Client: The target is the DUF6794 domain-containing protein from Chlorobiaceae, possibly one domain of it. Target sequence: MPKKSHWPKTIKNATERIIAQMSEEDKRTLRGTNKEELAKFNFGMGVYIRNKFGLFDGNEALMKACALSQHGEIYNIFYGDDPDSAAGVIIEAVWKELKSAA
Starting nanobody: DVQLVESGGGLVQPGGSLRLSCAASGDISLTLLSGWYRQAPGKQRELVATIREGDRTNYADSVKGRFTISRDNAKNTVYLQMNSLRPEDTAVYYCNALLLISLLKERDYWGQGTLVTVSS
Every verdict on binding here rests on a computed judgement of the interface, and the structures are modelled too; nothing is measured. Numbering runs straight along each chain. The starting nanobody is the first incumbent. In what direction, if any, would L32S, in CDR1, move predicted binding?

Consultant: No direction; it is predicted to stay put, so the incumbent stays. L32 lies against the target's F43, G44 and V47, while S32 only grazes F43 and V47. Elsewhere, L100 reaches V47 and L103 pairs backbone to backbone with M45, but L104 loses its backbone H-bond to D26 and K105 its packing against E25. Perhaps the gains offset the loss of greasy surface.

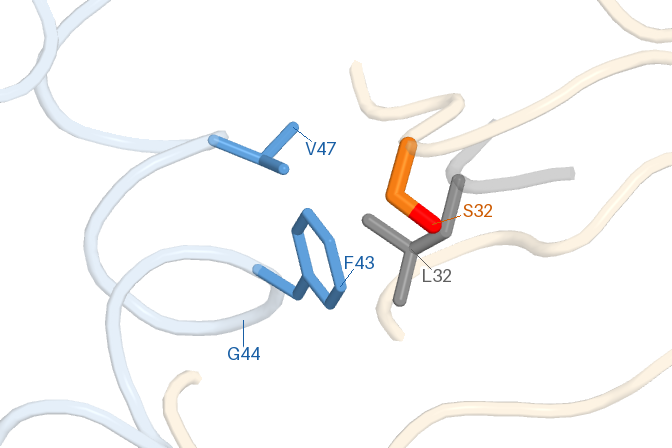
Close-up of L32S, with the old side chain gray, the new one orange and the target's F43, G44 and V47 blue. Only one of the repeated predictions is pictured each time, with dashes for its possible hydrogen bonds; a bond that most other predictions lack is treated as absent in the text.

Client: Next come three changes together: S29E in CDR1, with S102N and L104K in CDR3. Is the set a predicted upgrade?

Consultant: No, it's a large predicted downgrade, and the incumbent stays. In the incumbent, S29 just reaches the target's K52, S102 H-bonds to D26, and L104 nestles among D26, T29, L30, F41 and M45, with a backbone H-bond to D26. The variant's modelled placement is too uncertain to read new contacts. A plausible reason is K104, which puts a charge where leucine met mostly greasy side chains, but the three changes aren't separated.

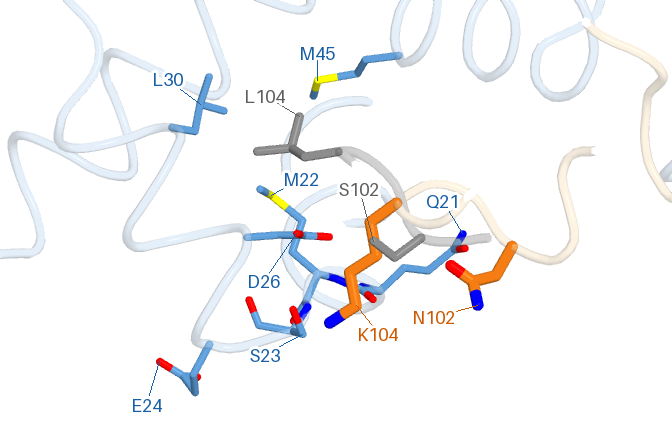
Close-up of L104K and S102N, laid onto the earlier design's pose, with the target's D26, L30 and M45 among the residues drawn.

Client: Would a variant with R52L in CDR2 plus L100F and L104I in CDR3 outcompete the incumbent?

Consultant: No, it would plausibly lose, by prediction, and the incumbent stays. There are gains: L52 settles on the target's F43, which R52 only brushed, and F100 adds Y48 to L100's contact with G44. But I104 keeps only D26, T29 and F41, giving up L30, M45 and the backbone H-bond to D26. L103 also lets go of Q21 and M22. The likeliest cost is that thinner greasy contact, though no single change can be blamed.

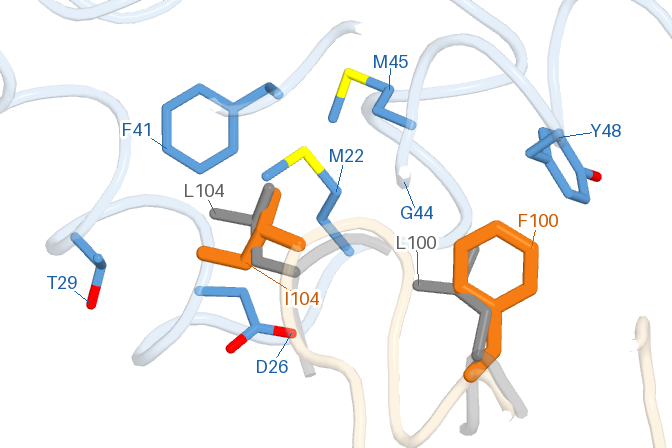
Close-up of L104I and L100F, with the target's D26, F41, G44 and Y48 among the residues drawn.

Client: Does pairing G54L, in CDR2, with L103M, in CDR3, help or hurt?

Consultant: It helps, by prediction, and both changes carry forward in a new incumbent. G54 had no lasting contact with the target; L54 rests on F56. M103 keeps I18, M22, Y48 and the backbone H-bond to D26, and trades Q21 for M45. Both changes plausibly add greasy contact, but the round can't say which matters more.

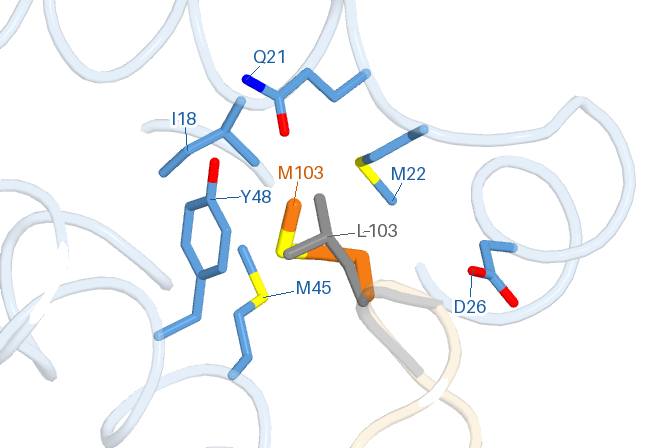
Close-up of L103M, with the target's I18, M22, D26, M45 and Y48 among the residues drawn.

Client: On that new incumbent, in what direction would M103L, L104M and E106T, all in CDR3, move predicted binding?

Consultant: Downward. L103 regains the target's Q21 but gives up M45 and the backbone H-bond to D26. M104 loses M22, M45 and its own backbone H-bond to D26, keeping D26, T29, L30 and F41. E106 merely skimmed G44, and T106 has no lasting contact. K105 also stops packing against E25. Weaker hold around D26 and M45 may explain the result, but the changes came as a set. The incumbent stays.

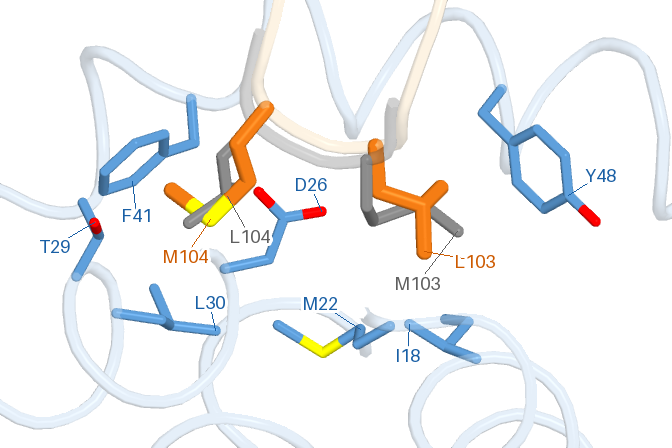
Close-up of L104M and M103L, with the target's I18, D26, F41 and Y48 among the residues drawn.

Client: Is L32T in CDR1, with M103E and L104Y in CDR3, a predicted upgrade?

Consultant: No, it's a large predicted downgrade; the incumbent stays. The changes replace L32 on the target's F43, G44 and V47, M103 among I18, M22, M45 and Y48, and L104 in its pocket around F41. The model can't place the variant reliably, so its contacts go unread. One likely problem is E103, a negative charge among greasy residues and near the target's own acidic D26.

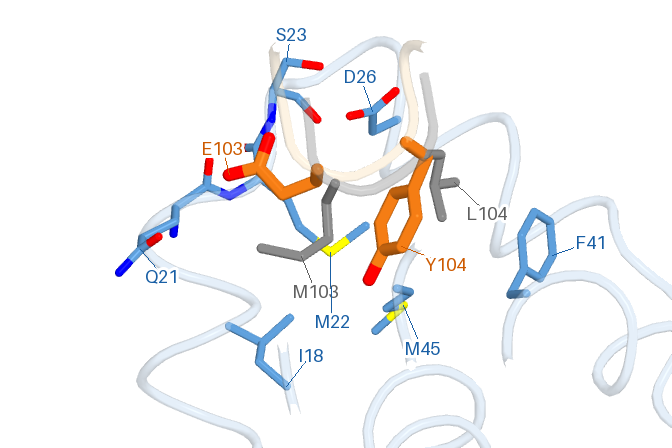
Close-up of L104Y and M103E, laid onto the earlier design's pose, with the target's I18, M22, D26 and F41 among the residues drawn.

Client: Would L32F in CDR1 with L54I in CDR2 outcompete the incumbent?

Consultant: No, plausibly it would lose heavily, by prediction, and the incumbent stays. F32 swaps the target's F43 and G44 for Y48 while keeping V47. I54 leaves F56 for D57. L30 drops Y48 and K52, and R52 drops F43, though M103 gains a backbone-to-backbone H-bond with M45. The bulkier phenylalanine may push CDR1 off its footing, but I54 moved too.

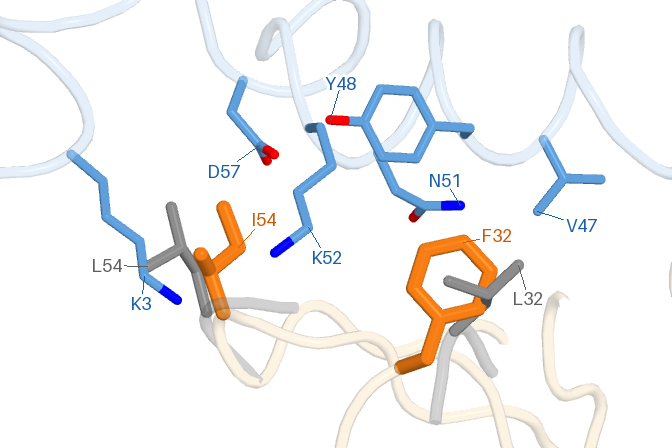
Close-up of L32F and L54I, with the old binder laid onto the new pose and the target's V47, Y48 and D57 among the residues drawn.

Client: Do R52V in CDR2 and K105H and E106H in CDR3 help or hurt?

Consultant: They hurt, by prediction, so the incumbent stays. V52 loses R52's contact with the target's F43. H105 gives up K105's salt bridge with E25 and H-bonds to D26 instead. H106 makes no lasting contact, where E106 had only skimmed G44. The contacts don't settle which change costs most.

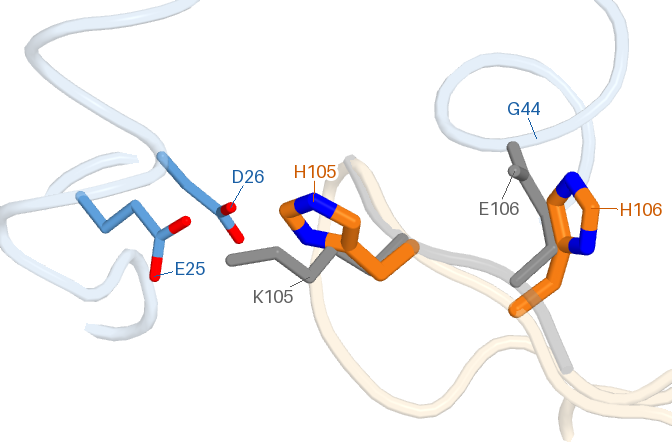
Close-up of K105H and E106H, with the target's E25, D26 and G44 drawn.

Client: In what direction would S29R and L32W, both in CDR1, move predicted binding?

Consultant: Downward, and by a lot; the incumbent stays. S29 only touches the target's K52 lightly, while L32 covers F43, G44 and V47. With no trustworthy placement for the variant, new contacts can't be described. Tryptophan is much larger than leucine and may not fit at 32, but R29 is there as well.

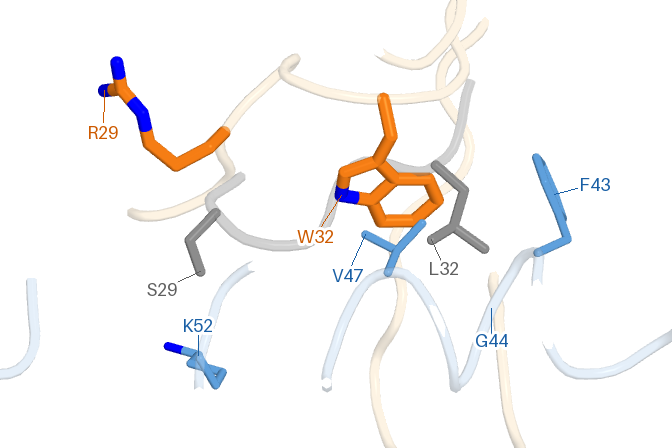
Close-up of L32W and S29R, laid onto the earlier design's pose, with the target's F43, G44, V47 and K52 drawn.

Client: Is L32W a predicted upgrade when it comes with L104F in CDR3 instead?

Consultant: No, it's again a large predicted downgrade, and the incumbent stays. L32 is lost from the target's F43, G44 and V47, and L104 from M22, D26, T29, L30, F41 and M45. The modelled pose is again too doubtful to show what replaces them. Two larger aromatic side chains may crowd a surface that fits leucines, though neither is tested alone.

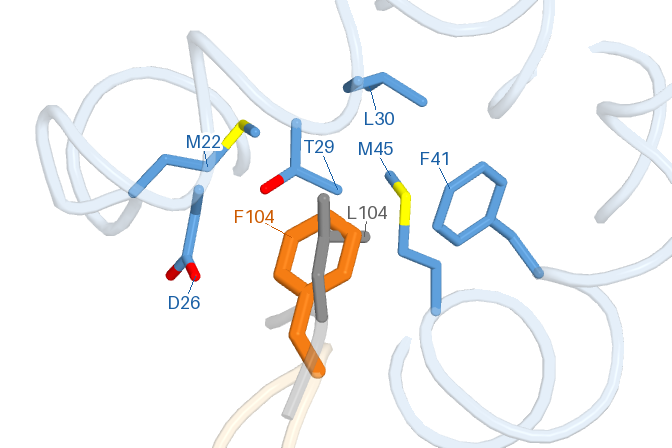
Close-up of L104F, with the target's M22, D26, L30 and F41 among the residues drawn.

Client: Would L32I in CDR1 with R52K and E53T in CDR2 outcompete the incumbent?

Consultant: No, it would plausibly lose, by prediction; the incumbent stays. I32 keeps the target's F43 and V47 but not G44, and K52 loses F43. E53 had a salt bridge with R50, an H-bond to N51 and contact with F56; T53 only rests against N51. L30 trades K52 for V47, L100 gains Y48, E106 gains G44, and K105 loses its packing on E25. Losing the charge pairing with R50 is a plausible cost, but not an isolated one.

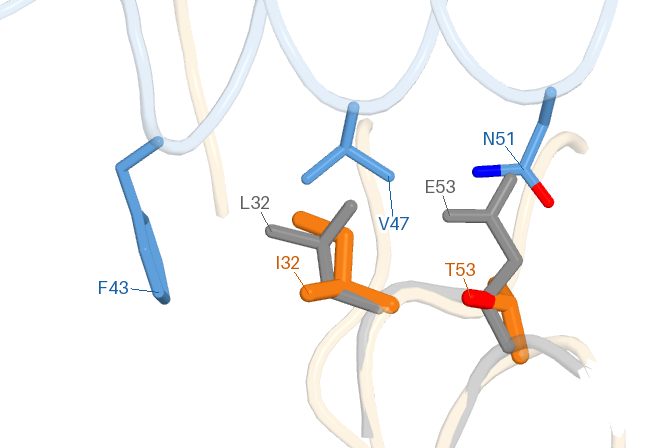
Close-up of E53T and L32I, with the old binder laid onto the new pose and the target's F43, V47 and N51 drawn.

Client: Do L32F in CDR1 and L100F in CDR3 help or hurt?

Consultant: They hurt badly, by prediction, and the incumbent stays. L32 sits on the target's F43, G44 and V47, and L100 on G44. The variant has no dependable modelled pose, so the new contacts are unknown. Added bulk at two neighboring contact points may be the trouble.

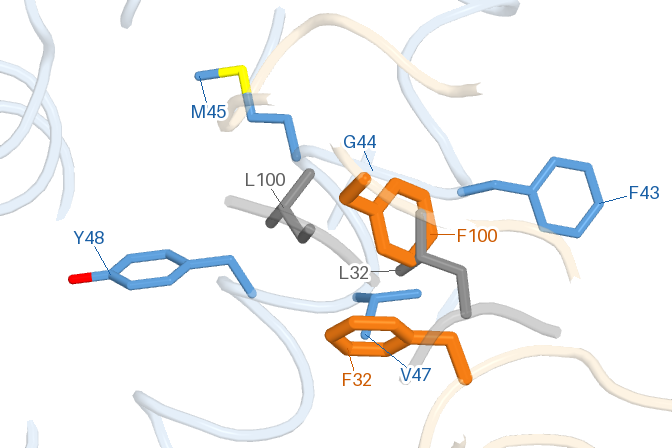
Close-up of L100F and L32F, with the target's F43, G44, V47 and Y48 among the residues drawn.

Client: In what direction would S29L, in CDR1 and on its own, move predicted binding?

Consultant: Upward, and S29L carries forward in a new incumbent. S29 only grazed the target's K52, while L29 lies against Y48. L30 trades K52 for V47, E53 adds V47 and moves clear of the like-charged D84, and L100 adds Y48. R52 does lose F43. As the only change, S29L earns the credit, probably because a greasy side chain suits Y48's aromatic ring.

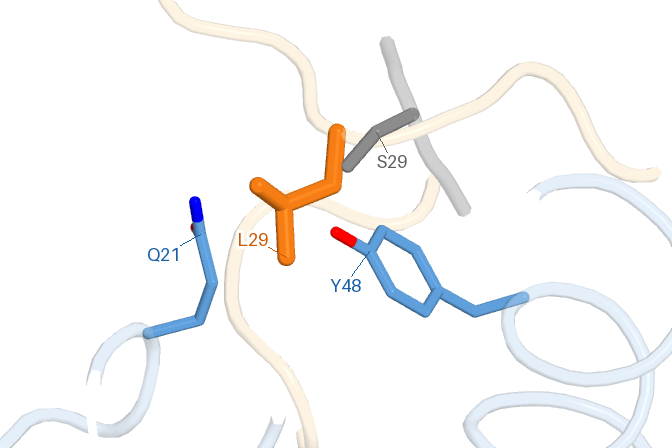
Close-up of S29L, with the old binder laid onto the new pose and the target's Q21 and Y48 drawn.

Client: Is L33I in CDR1 with K105R in CDR3 a predicted upgrade?

Consultant: Yes, it's a predicted upgrade, and both changes carry forward. L33 had no lasting contact, while I33 reaches the target's F43. R105 gives up K105's packing and salt bridge with E25 and merely skims D26. The new greasy contact at F43 is the likelier source of the gain, but the pair isn't separated.

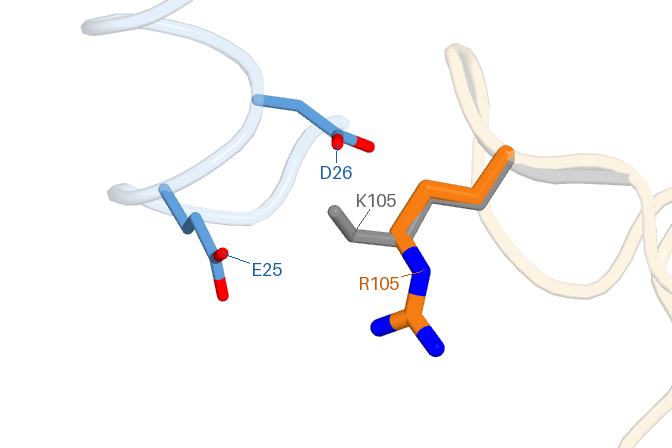
Close-up of K105R, with the target's E25 and D26 drawn.

Client: Would M103H, in CDR3 and alone, outcompete the incumbent?

Consultant: No, plausibly it would lose by a wide margin, by prediction, and the incumbent stays. M103 touches the target's I18, Q21, M22, M45 and Y48 and makes a backbone H-bond to D26. H103 has only S23. L30 also loses Y48, and L104 loses M22. This change stands alone, so the loss is its own; histidine is probably too polar for this greasy site.

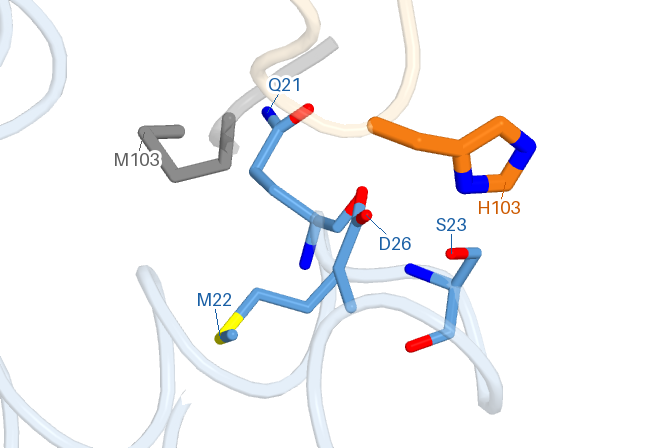
Close-up of M103H, with the old binder laid onto the new pose and the target's Q21, M22, S23 and D26 drawn.

Client: Do L29W in CDR1 and S102Y in CDR3 help or hurt?

Consultant: They hurt badly, by prediction; the incumbent stays. W29 keeps the target's Y48 and even adds Q21. But Y102 only brushes D26, where S102 had an H-bond, and L104 loses its backbone H-bond to D26. The lost polar contacts at D26 may outweigh the extra packing, though the two changes can't be told apart.

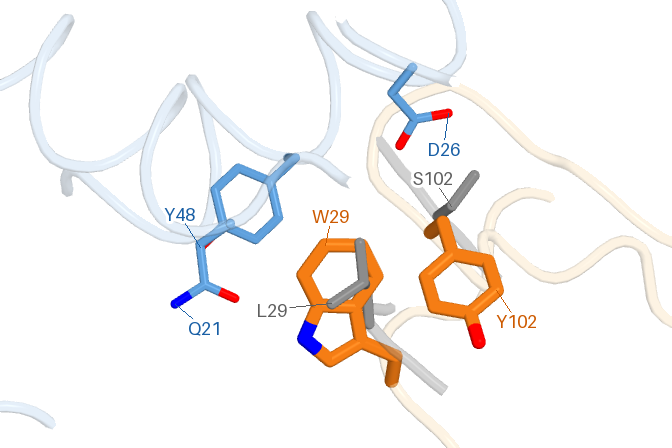
Close-up of L29W and S102Y, with the target's Q21, D26 and Y48 drawn.

Client: In what direction would L30Y in CDR1, with L99I and R105K in CDR3, move predicted binding?

Consultant: Upward, and all three changes carry forward. Y30 keeps the target's V47 and exchanges Y48 for N51 and K52. Position 99 has no lasting contact before or after. K105 restores the salt bridge with E25. Tyrosine, part aromatic and part polar, plausibly suits that mixed patch, but the restored charge pair may contribute as well.

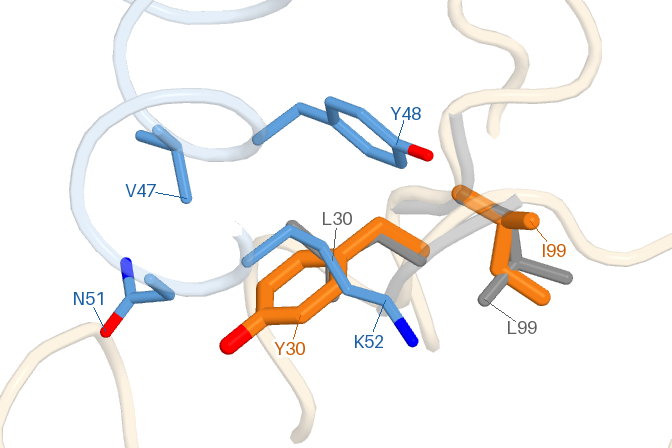
Close-up of L30Y and L99I, with the target's V47, Y48, N51 and K52 drawn.

Client: Is L29F with Y30R, both in CDR1, a predicted upgrade?

Consultant: No, it's a large predicted downgrade, and the incumbent stays. F29 still lies on the target's Y48. R30 keeps N51 but loses V47 and K52, and M103 loses Q21. A positive arginine near the target's positive K52 is a plausible cause, though F29 isn't cleared.

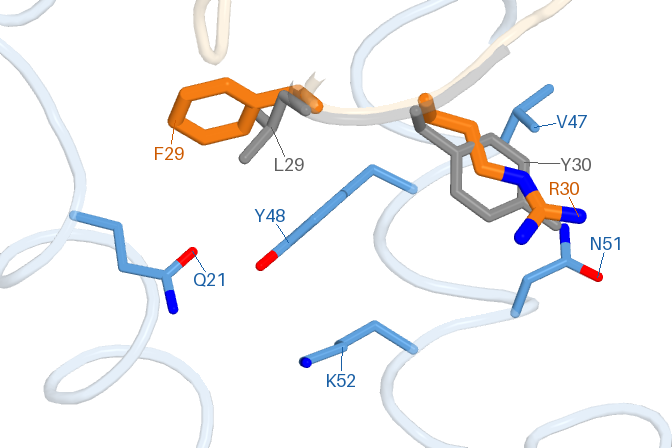
Close-up of Y30R and L29F, with the target's Y48, N51 and K52 among the residues drawn.

Client: So which design stands at the end?

Consultant: The incumbent carrying S29L, L30Y, L33I, G54L, L99I and L103M, with lysine back at 105. It is predicted to bind far better than the start, though whether it really binds is unknown. Final sequence: DVQLVESGGGLVQPGGSLRLSCAASGDILYTLISGWYRQAPGKQRELVATIRELDRTNYADSVKGRFTISRDNAKNTVYLQMNSLRPEDTAVYYCNALILISMLKERDYWGQGTLVTVSS

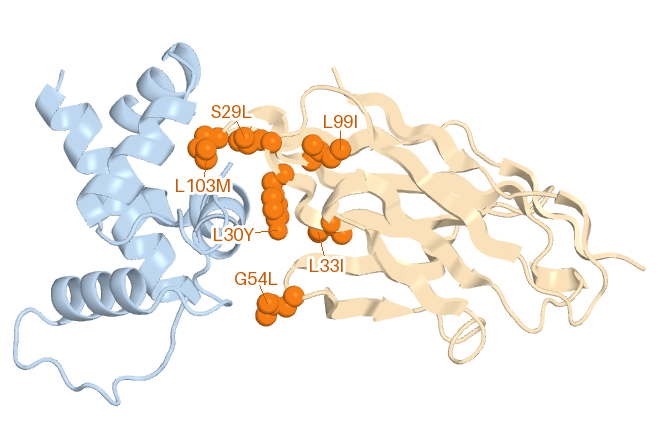
The whole final complex, with the target pale blue, the binder pale orange and the side chains that differ from the start shown as orange spheres.

Client: What does this target want from a binder?

Consultant: The predictions favor a greasy core with a few polar anchors. In CDR3, they favor methionine at 103, against the target's I18, M22, M45 and Y48, and leucine at 104, around L30 and F41. Histidine at 103 fails alone; every replacement at 104 loses, but always in company.

In CDR1, leucine at 29 for Y48 has the clearest support. Tyrosine at 30 and isoleucine at 33 arrive in winning sets, so their shares are uncertain. Leucine at 32 covers F43 and V47; serine is tolerated there, while phenylalanine and tryptophan appear only in heavy losses, never alone. Phenylalanine at 100 also appears only in losing sets.

For polar contacts, keep E53 facing R50, and S102 facing D26. K105 can pair with E25, but that bridge isn't essential, since arginine without it sits in a winning set. L54 on F56 looks useful, though unproven alone. Above all, the predictions advise against putting charge or strongly polar groups into the greasy pocket at 103 and 104, and against adding bulk at 32.